Designing a nanobody against a DUF190 domain protein

The surface our binder covers is mostly helix, with loops at its edges. Along one helix, a proline, a valine and a methionine offer nonpolar surface among charged side chains. This surface belongs to our target, a DUF190 domain-containing protein from Methanococcales.

Here is the target sequence: MKKISAKLLRIYLKEEDKYGKELLINSIIKTLKSNGIAGATVFKGYCGYGTRGFSRIDILRLSMNLPAVIECIDYEEKLNDIMPKLVEMVSENGLITVQDIEVFKELKK

And here is the starting binder, a nanobody of 115 residues: QVQLQESGGGLVQAGGSLRLSCAASGSDVSKATTTWYRQAPGKQREWVATMLTKGRLLYASSVEGRFTLSRDNAKNTVYLQMNSLKPEDTAVYYCNLFRYLDDYWGQGTQVTVSS

Structure prediction before any mutation:
């Protein structure tokens, strides 16, 4: 096992956000995969708030646009290469964060 | 059918300037994200600069202050003005046009900066 420096990317958005005709989440996952990102995980939020107001699952489920987070880990070079596409897709509807991390495993480069 | 044609590359001395052009047909540059990438021999492709559809301009830290994006809608062309060029800017420069999951790439234009 080796200790490897990498980046943790998180994309904060909502489940029903769109990119063109498709769900934004699906479009982002396709973009990450087609650009060789090793993997991604989608976490669904219970509730949250932001510039577009408050949302919650436990009150009413109809037409609710709940928070979600797409998370992936990869090398800086690969993430930087796709960052312009991700920024365009997320636009003003969400937030992208990048953190420095150390990984105790070998990532495919 | 979308086609991109890069031009404006060449040989220039350090400290000099070049203007790259990315002329598009089959798609409107004002409604797409246009990105310049570069690749030097033996290195991975590197992001350089991006013009977002809403007009926001983004630059890699290595070129900020030296490179400037602009657009001519009448010619359907995006420009990369490169000033204060350094030998480390030597690369093939590629134009990418991105809209709704569609990627289009030009064939690239060589920029060589001599010391």
């Amino acid at each position: 096992m080796k200790k490897i420096s990498a980046k943790l990317l998180r994309i904060y958005l909502k489940e029903e956000d769109k990119y063109g005709k498709e769900l934004l989440i699906n479009s982002i996952i396709k973009t990450l995969k087609s650009n060789g990102i090793a993997g991604a995980t989608v976490f669904k939020g219970y509730c949250g708030y932001g510039t577009r107001g408050f949302s919650r699952i436990d009150i009413l489920r109809l037409s609710m646009n709940l928070p979600a987070v797409i998370e992936c880990i990869d090398y800086e070079e690969k993430l930087n290469d796709i960052m312009p596409k991700l920024v365009e897709m997320v636009s003003e509807n969400g937030l992208i964060t990048v953190q420095d991390i150390e990984v105790f495993k070998e990532l495919k480069k | 059918q979308v086609q991109l044609q890069e031009s404006g590359g060449g040989l220039v001395q350090a400290g000099g300037s070049l203007r790259l052009s990315c002329a598009a047909s089959g798609s409107d540059v004002s409604k797409a994200t246009t990105t310049w990438y570069r690749q030097a021999p033996g290195k991975q492709r590197e992001w350089v600069a991006t013009m977002l559809t809403k007009g926001r301009l983004l630059y890699a830290s290595s070129v900020e202050g030296r490179f400037t994006l602009s657009r001519d809608n009448a010619k359907n062309t995006v420009y990369l003005q490169m000033n204060s060029l350094k030998p480390e800017d030597t690369a093939v420069y590629y134009c990418n046009l991105f809209r709704y999951l569609d990627d289009y790439w030009g064939q690239g234009t060589q920029v060589t900066v001599s010391s």

Residues are numbered sequentially along each chain, without an antibody numbering scheme. All structures and changes in binding here are computed predictions, and none is measured. Each trial mutates the best design so far, which we call the parent sequence, and is compared with it.

1. We begin in the binder's CDR1 with T33Y and T35Y. Thr33 rests against the target's Glu88 and hydrogen bonds to it, while Thr35 only grazes the target's Pro84. The predicted verdict is that the pair destabilizes binding. The variant cannot be placed reliably on the target. Perhaps the rings crowd a space suited to threonines, but we cannot separate their effects. Both threonines stay.

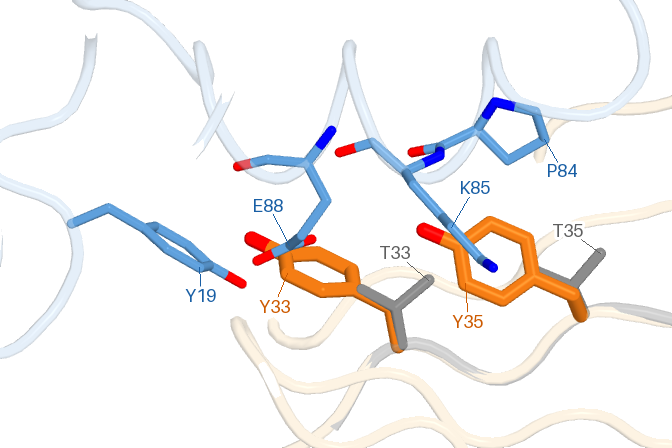
T33Y and T35Y are laid onto the parent's pose, with old side chains gray, new ones orange, and target residues Tyr19, Pro84, Lys85 and Glu88 blue. Only one of the repeated predictions is pictured each time, with dashes for its possible hydrogen bonds; the discussion ignores those that don't recur across predictions.

2. In CDR2, T50F replaces a threonine that lies against the target's Pro84. Following this mutation, predicted binding is greatly enhanced. Phe50 covers both Pro84 and Val87, and the binder's framework Trp47 now touches the target's Asn80. A flat, hydrophobic ring probably buries this nonpolar patch better than a small, polar threonine can. T50F joins the parent sequence.

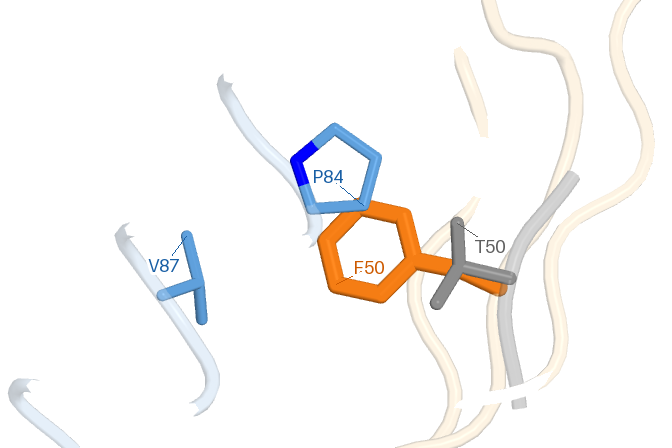
T50F is shown with target residues Pro84 and Val87.

3. Next come F50H and K54D, both in CDR2. Phe50 covers the target's Pro84 and Val87, and Lys54 just brushes its Ser91. The computed call is far worse, with no dependable placement of the binder. Histidine may be too polar for the patch, or aspartate may be unwelcome near the target's acidic residues. This trial cannot tell us which, and we keep neither.

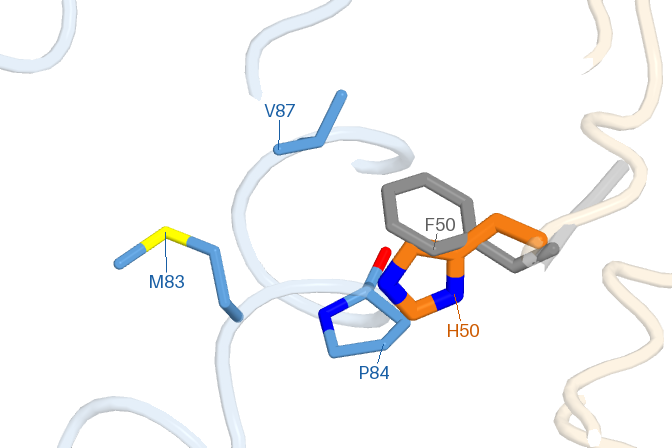
F50H is laid onto the parent's pose beside target residues Met83, Pro84 and Val87.

4. Moving to CDR3, L101Y changes a leucine that touches the target's Tyr19 and Ser27. Against this target, the mutation has essentially no predicted effect. Tyr101 hydrogen bonds to the target's Glu22 and Ser27 and also reaches Lys30. The added contacts bring no clear benefit, possibly because these polar groups give up equally good bonds to water. Leu101 stays.

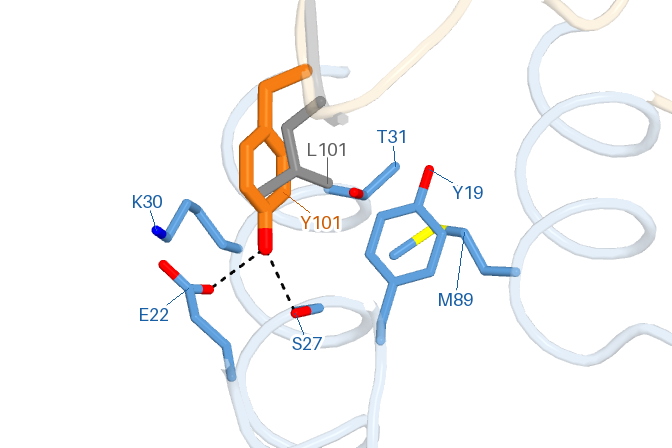
L101Y appears among target residues including Tyr19, Glu22, Ser27 and Lys30.

5. T53S removes a methyl group in CDR2. Thr53 leans on the target's Glu88 and hydrogen bonds to it through backbone and side chain. Modelled in complex with the target, the variant seems no different as a binder. Ser53 loses the packing but keeps the hydrogen bonds, which suggests that the methyl contributes little. The parent sequence is unchanged.

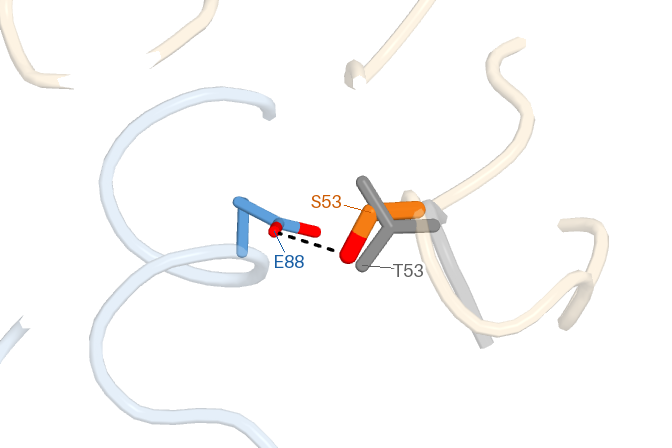
T53S is shown beside the target's Glu88.

6. D103Y replaces the CDR3 aspartate that forms a salt bridge with the target's Lys85. The predicted verdict is strongly destabilizing for binding. No trustworthy arrangement of the complex emerges. Tyrosine cannot supply the negative charge that pairs with lysine, which is a plausible cause, although its bulk could also matter. We keep Asp103.

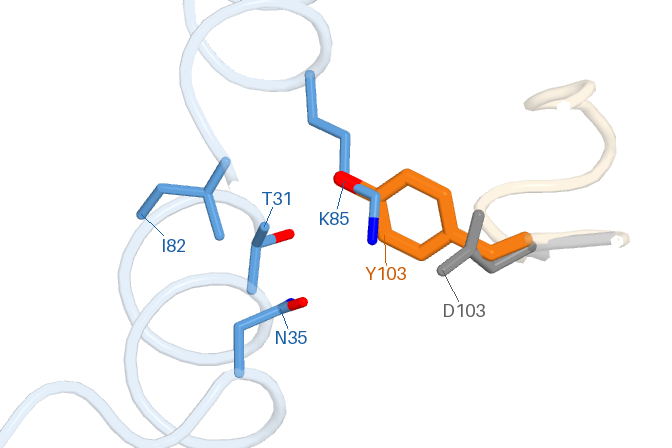
D103Y is laid onto the parent's pose near target residues Thr31, Asn35, Ile82 and Lys85.

7. We return to CDR1 with T33H and T35L. In this parent, Thr33 hydrogen bonds to the target's Glu88 and Thr35 sits against its Pro84. Following these mutations, predicted binding is sharply reduced, and the binder's position is uncertain. As in the first trial, both side chains grow, so crowding is a reasonable guess, though neither can be blamed individually. The threonines remain.

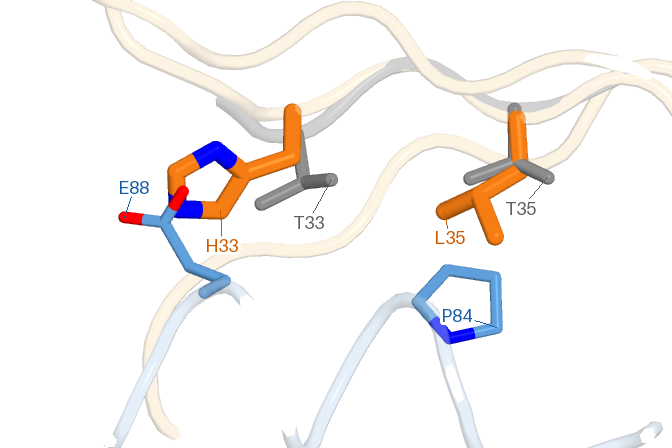
T33H and T35L are overlaid on the parent's pose with target residues Pro84 and Glu88.

8. Now we pair F98Q with L101Y in CDR3. Phe98 lies against the target's Lys85 and Met89, and Leu101 against its Tyr19 and Ser27. The computed call is much worse, and there are no reliable new contacts to read. Since L101Y alone makes little difference, suspicion falls on F98Q. A polar amide is probably a poor substitute for a ring beside methionine and the hydrocarbon stem of lysine. Both mutations are dropped.

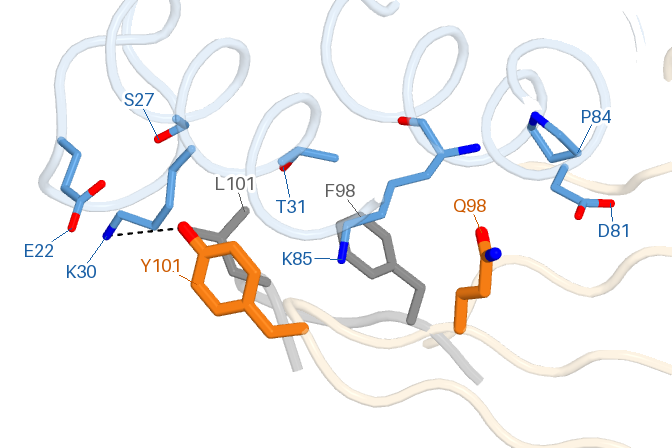
F98Q and L101Y are shown with target residues including Glu22, Ser27, Pro84 and Lys85.

9. F50W enlarges the CDR2 ring that covers the target's Pro84 and Val87. For binding to this target, the prediction is highly unfavorable. Trp50 keeps those contacts and adds the target's Met83, so the contacts alone do not explain the loss. The larger ring may fit only with some strain. Phe50 stays.

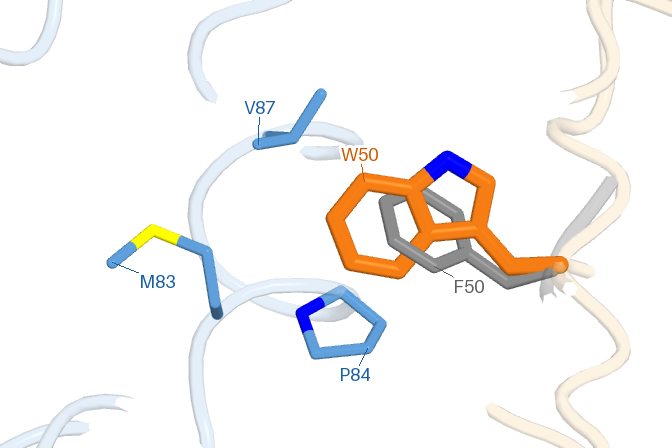
F50W is shown against target residues Met83, Pro84 and Val87.

10. F98D puts an aspartate in CDR3 where phenylalanine meets the target's Lys85 and Met89. Modelled with the target, this variant seems a far weaker binder, and it finds no convincing position. We might expect a salt bridge to Lys85, but losing the ring and bringing a charge next to Met89 probably cost more than any such pairing returns. The parent sequence stands.

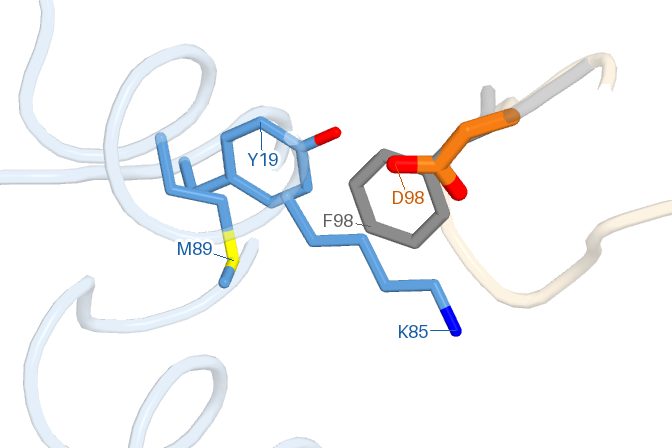
F98D is laid onto the parent's pose near target residues Tyr19, Lys85 and Met89.

11. T53Y changes the CDR2 threonine that hydrogen bonds to the target's Glu88. The predicted verdict is a large destabilization of binding. The binder shifts, and Tyr53 makes no lasting contact with the target. Over in CDR3, Phe98 loses the target's Met89 and Leu101 loses its Tyr19. Tyrosine apparently cannot preserve the bonding to Glu88, and the disturbance seems to spread across the interface. We keep Thr53.

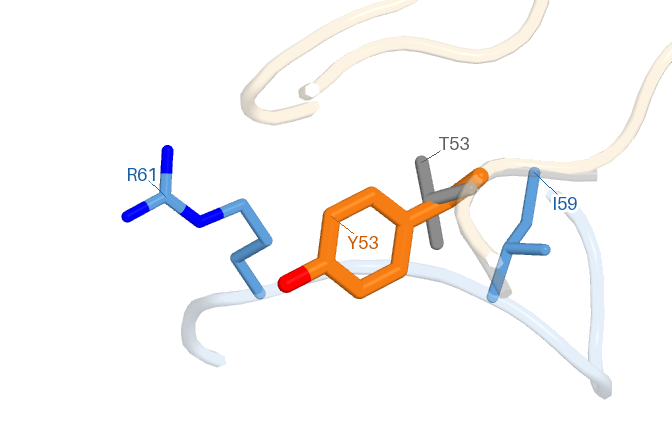
T53Y is shown with the parent binder laid onto the variant's pose, near target residues Ile59 and Arg61.

12. L101P places a proline in CDR3, where leucine touches the target's Tyr19 and Ser27. The computed call is better. Pro101 itself has no persistent contact with the target. Its neighbour Tyr100, however, gains a hydrogen bond to the target's Glu22 and settles against Ser27 and Met89. Proline restricts the backbone, so it may hold the loop in a shape that presents Tyr100 well. L101P enters the parent sequence.

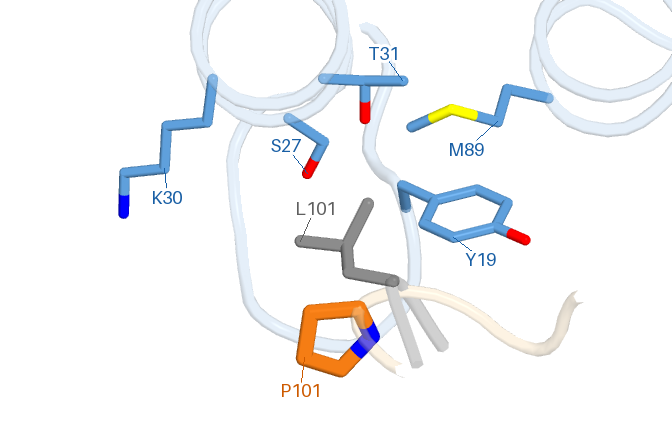
L101P appears with target residues including Tyr19, Ser27 and Met89.

13. F98L exchanges the CDR3 ring lying on the target's Lys85 and Met89 for a branched hydrophobic side chain. Against this target, the mutation is predicted to be unfavorable. Leu98 touches Lys85 but no longer Met89, and the binder's Tyr100 loses its hydrogen bond to the target's Glu22. The site seems to need the reach and breadth of a ring as well as hydrophobicity. The mutation is set aside.

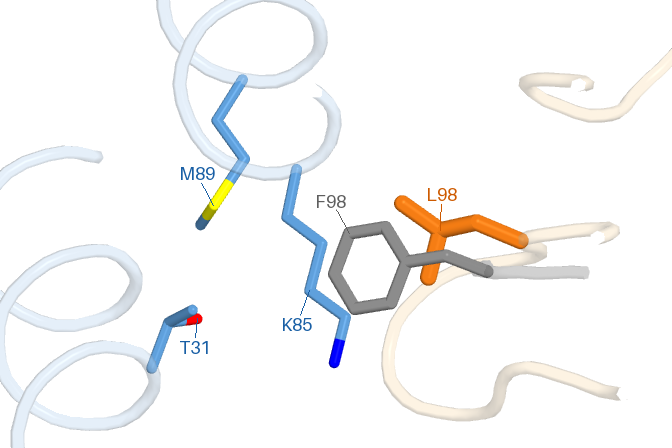
F98L is shown with target residues Thr31, Lys85 and Met89.

14. Y100L replaces the CDR3 tyrosine that touches the target's Tyr19, Ser27 and Met89 and hydrogen bonds to its Glu22. In the modelled complex, the variant seems a weaker binder. Leu100 retains only Tyr19 and Ser27. The target's Glu88 gains a contact with the binder's Phe98 and a salt bridge with the binder's Arg99, but these apparently do not make up for the missing ring and hydroxyl. Tyr100 stays.

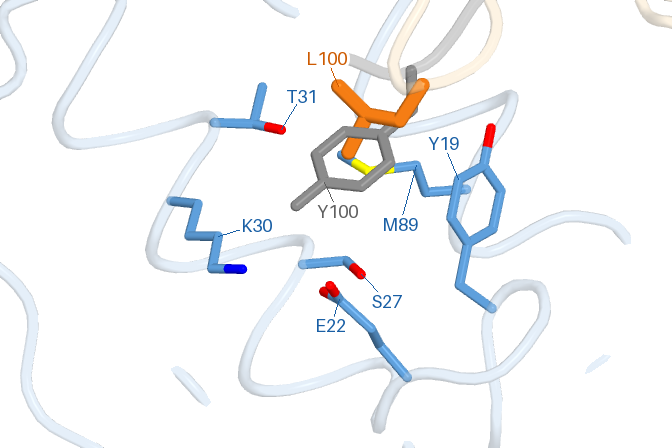
Y100L appears among target residues including Tyr19, Glu22, Ser27 and Met89.

15. Here we combine L58F in CDR2 with F98W in CDR3. Leu58 has no consistent contact with the target, while Phe98 meets the target's Lys85 and Met89. Modelled in complex, this variant seems a stronger binder. Phe58 reaches the target's Val87, and Trp98 spans its Lys85, Glu88 and Met89. The binder's Thr33 also gains the target's Pro84, while Tyr100 lets go of Met89. Broader coverage of the helix is the likely reason, though we cannot divide the credit. Both mutations join the parent sequence.

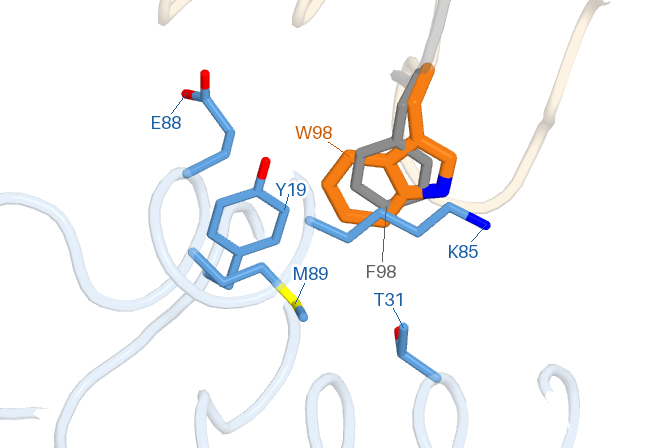
F98W is shown with target residues including Lys85, Glu88 and Met89.

16. F58W enlarges the CDR2 ring that now rests on the target's Val87. The predicted verdict is neutral for binding. Trp58 still touches Val87, and the binder's Trp47 gains a hydrogen bond to the backbone of the target's Asn80. There seems to be room for the larger ring but little more for it to cover. We keep Phe58.

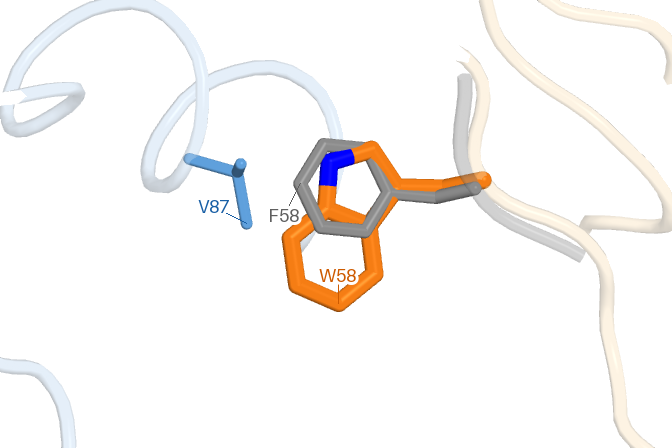
F58W is shown beside the target's Val87.

17. T53H puts histidine in place of the CDR2 threonine that touches and hydrogen bonds to the target's Glu88. Following this mutation, predicted binding is essentially unaltered. His53 preserves the packing as well as the backbone and side-chain hydrogen bonds. Taken with serine and tyrosine, this suggests that keeping the bonds to Glu88 matters more than being small. Thr53 remains.

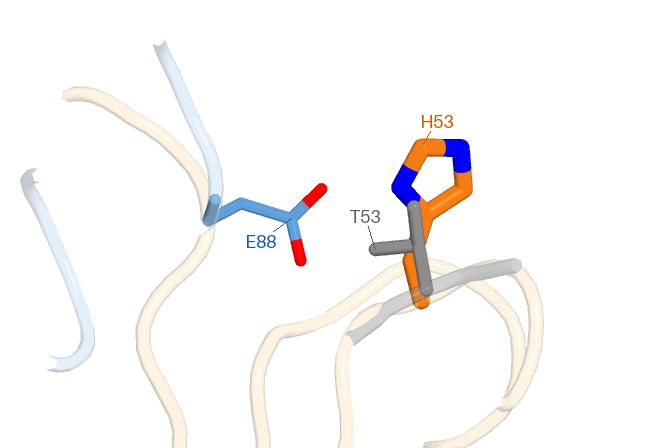
T53H is shown next to the target's Glu88.

The best design overall is therefore the one from trial 15, carrying T50F, L58F, F98W and L101P. It is predicted to bind far better than the starting nanobody, and its interface is modelled with confidence.

Here is its sequence: QVQLQESGGGLVQAGGSLRLSCAASGSDVSKATTTWYRQAPGKQREWVAFMLTKGRLFYASSVEGRFTLSRDNAKNTVYLQMNSLKPEDTAVYYCNLWRYPDDYWGQGTQVTVSS

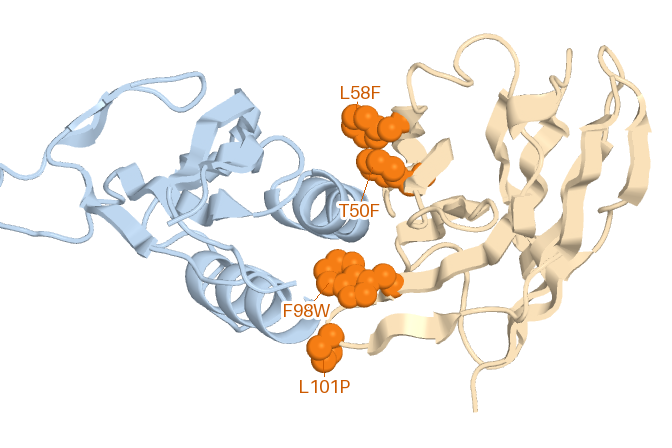
The whole final complex is shown with the target pale blue, the binder pale orange, and the side chains changed by T50F, L58F, F98W and L101P as orange spheres.

So what does this target want from a binder? The predictions favor aromatic cover for the target helix from Pro84 to Met89. At binder position 50, phenylalanine over the target's Pro84 and Val87 does far better than threonine or tryptophan. At 98 they favor an aromatic ring across the target's Lys85 and Met89, with tryptophan doing best in the company of Phe58, which reaches the target's Val87. Tryptophan serves about equally well at 58. In CDR3 they also favor Tyr100, which touches the target's Tyr19 and Ser27 and bonds to its Glu22, with Pro101 apparently shaping the loop.

Around this core, the predictions favor polar partners for the target's charges. The binder's Asp103 pairs with the target's Lys85. The target's Glu88 takes hydrogen bonds from the binder's Thr33 and from position 53, where threonine, serine and histidine all serve. The binder's framework Tyr37 and Arg45 hold the target's Asp81, and its Lys54 pairs with the target's Glu92, although no trial isolates their contributions.

The predictions argue against enlarging binder positions 33 and 35 together, combining His50 with Asp54, and placing tryptophan at 50 or tyrosine at 53 or 103. They also argue against giving up the ring at 98 or 100. Nor do they reward extra contacts as such: at position 101, a tyrosine that touches more of the target brings no predicted gain, while a proline that stays clear of it does.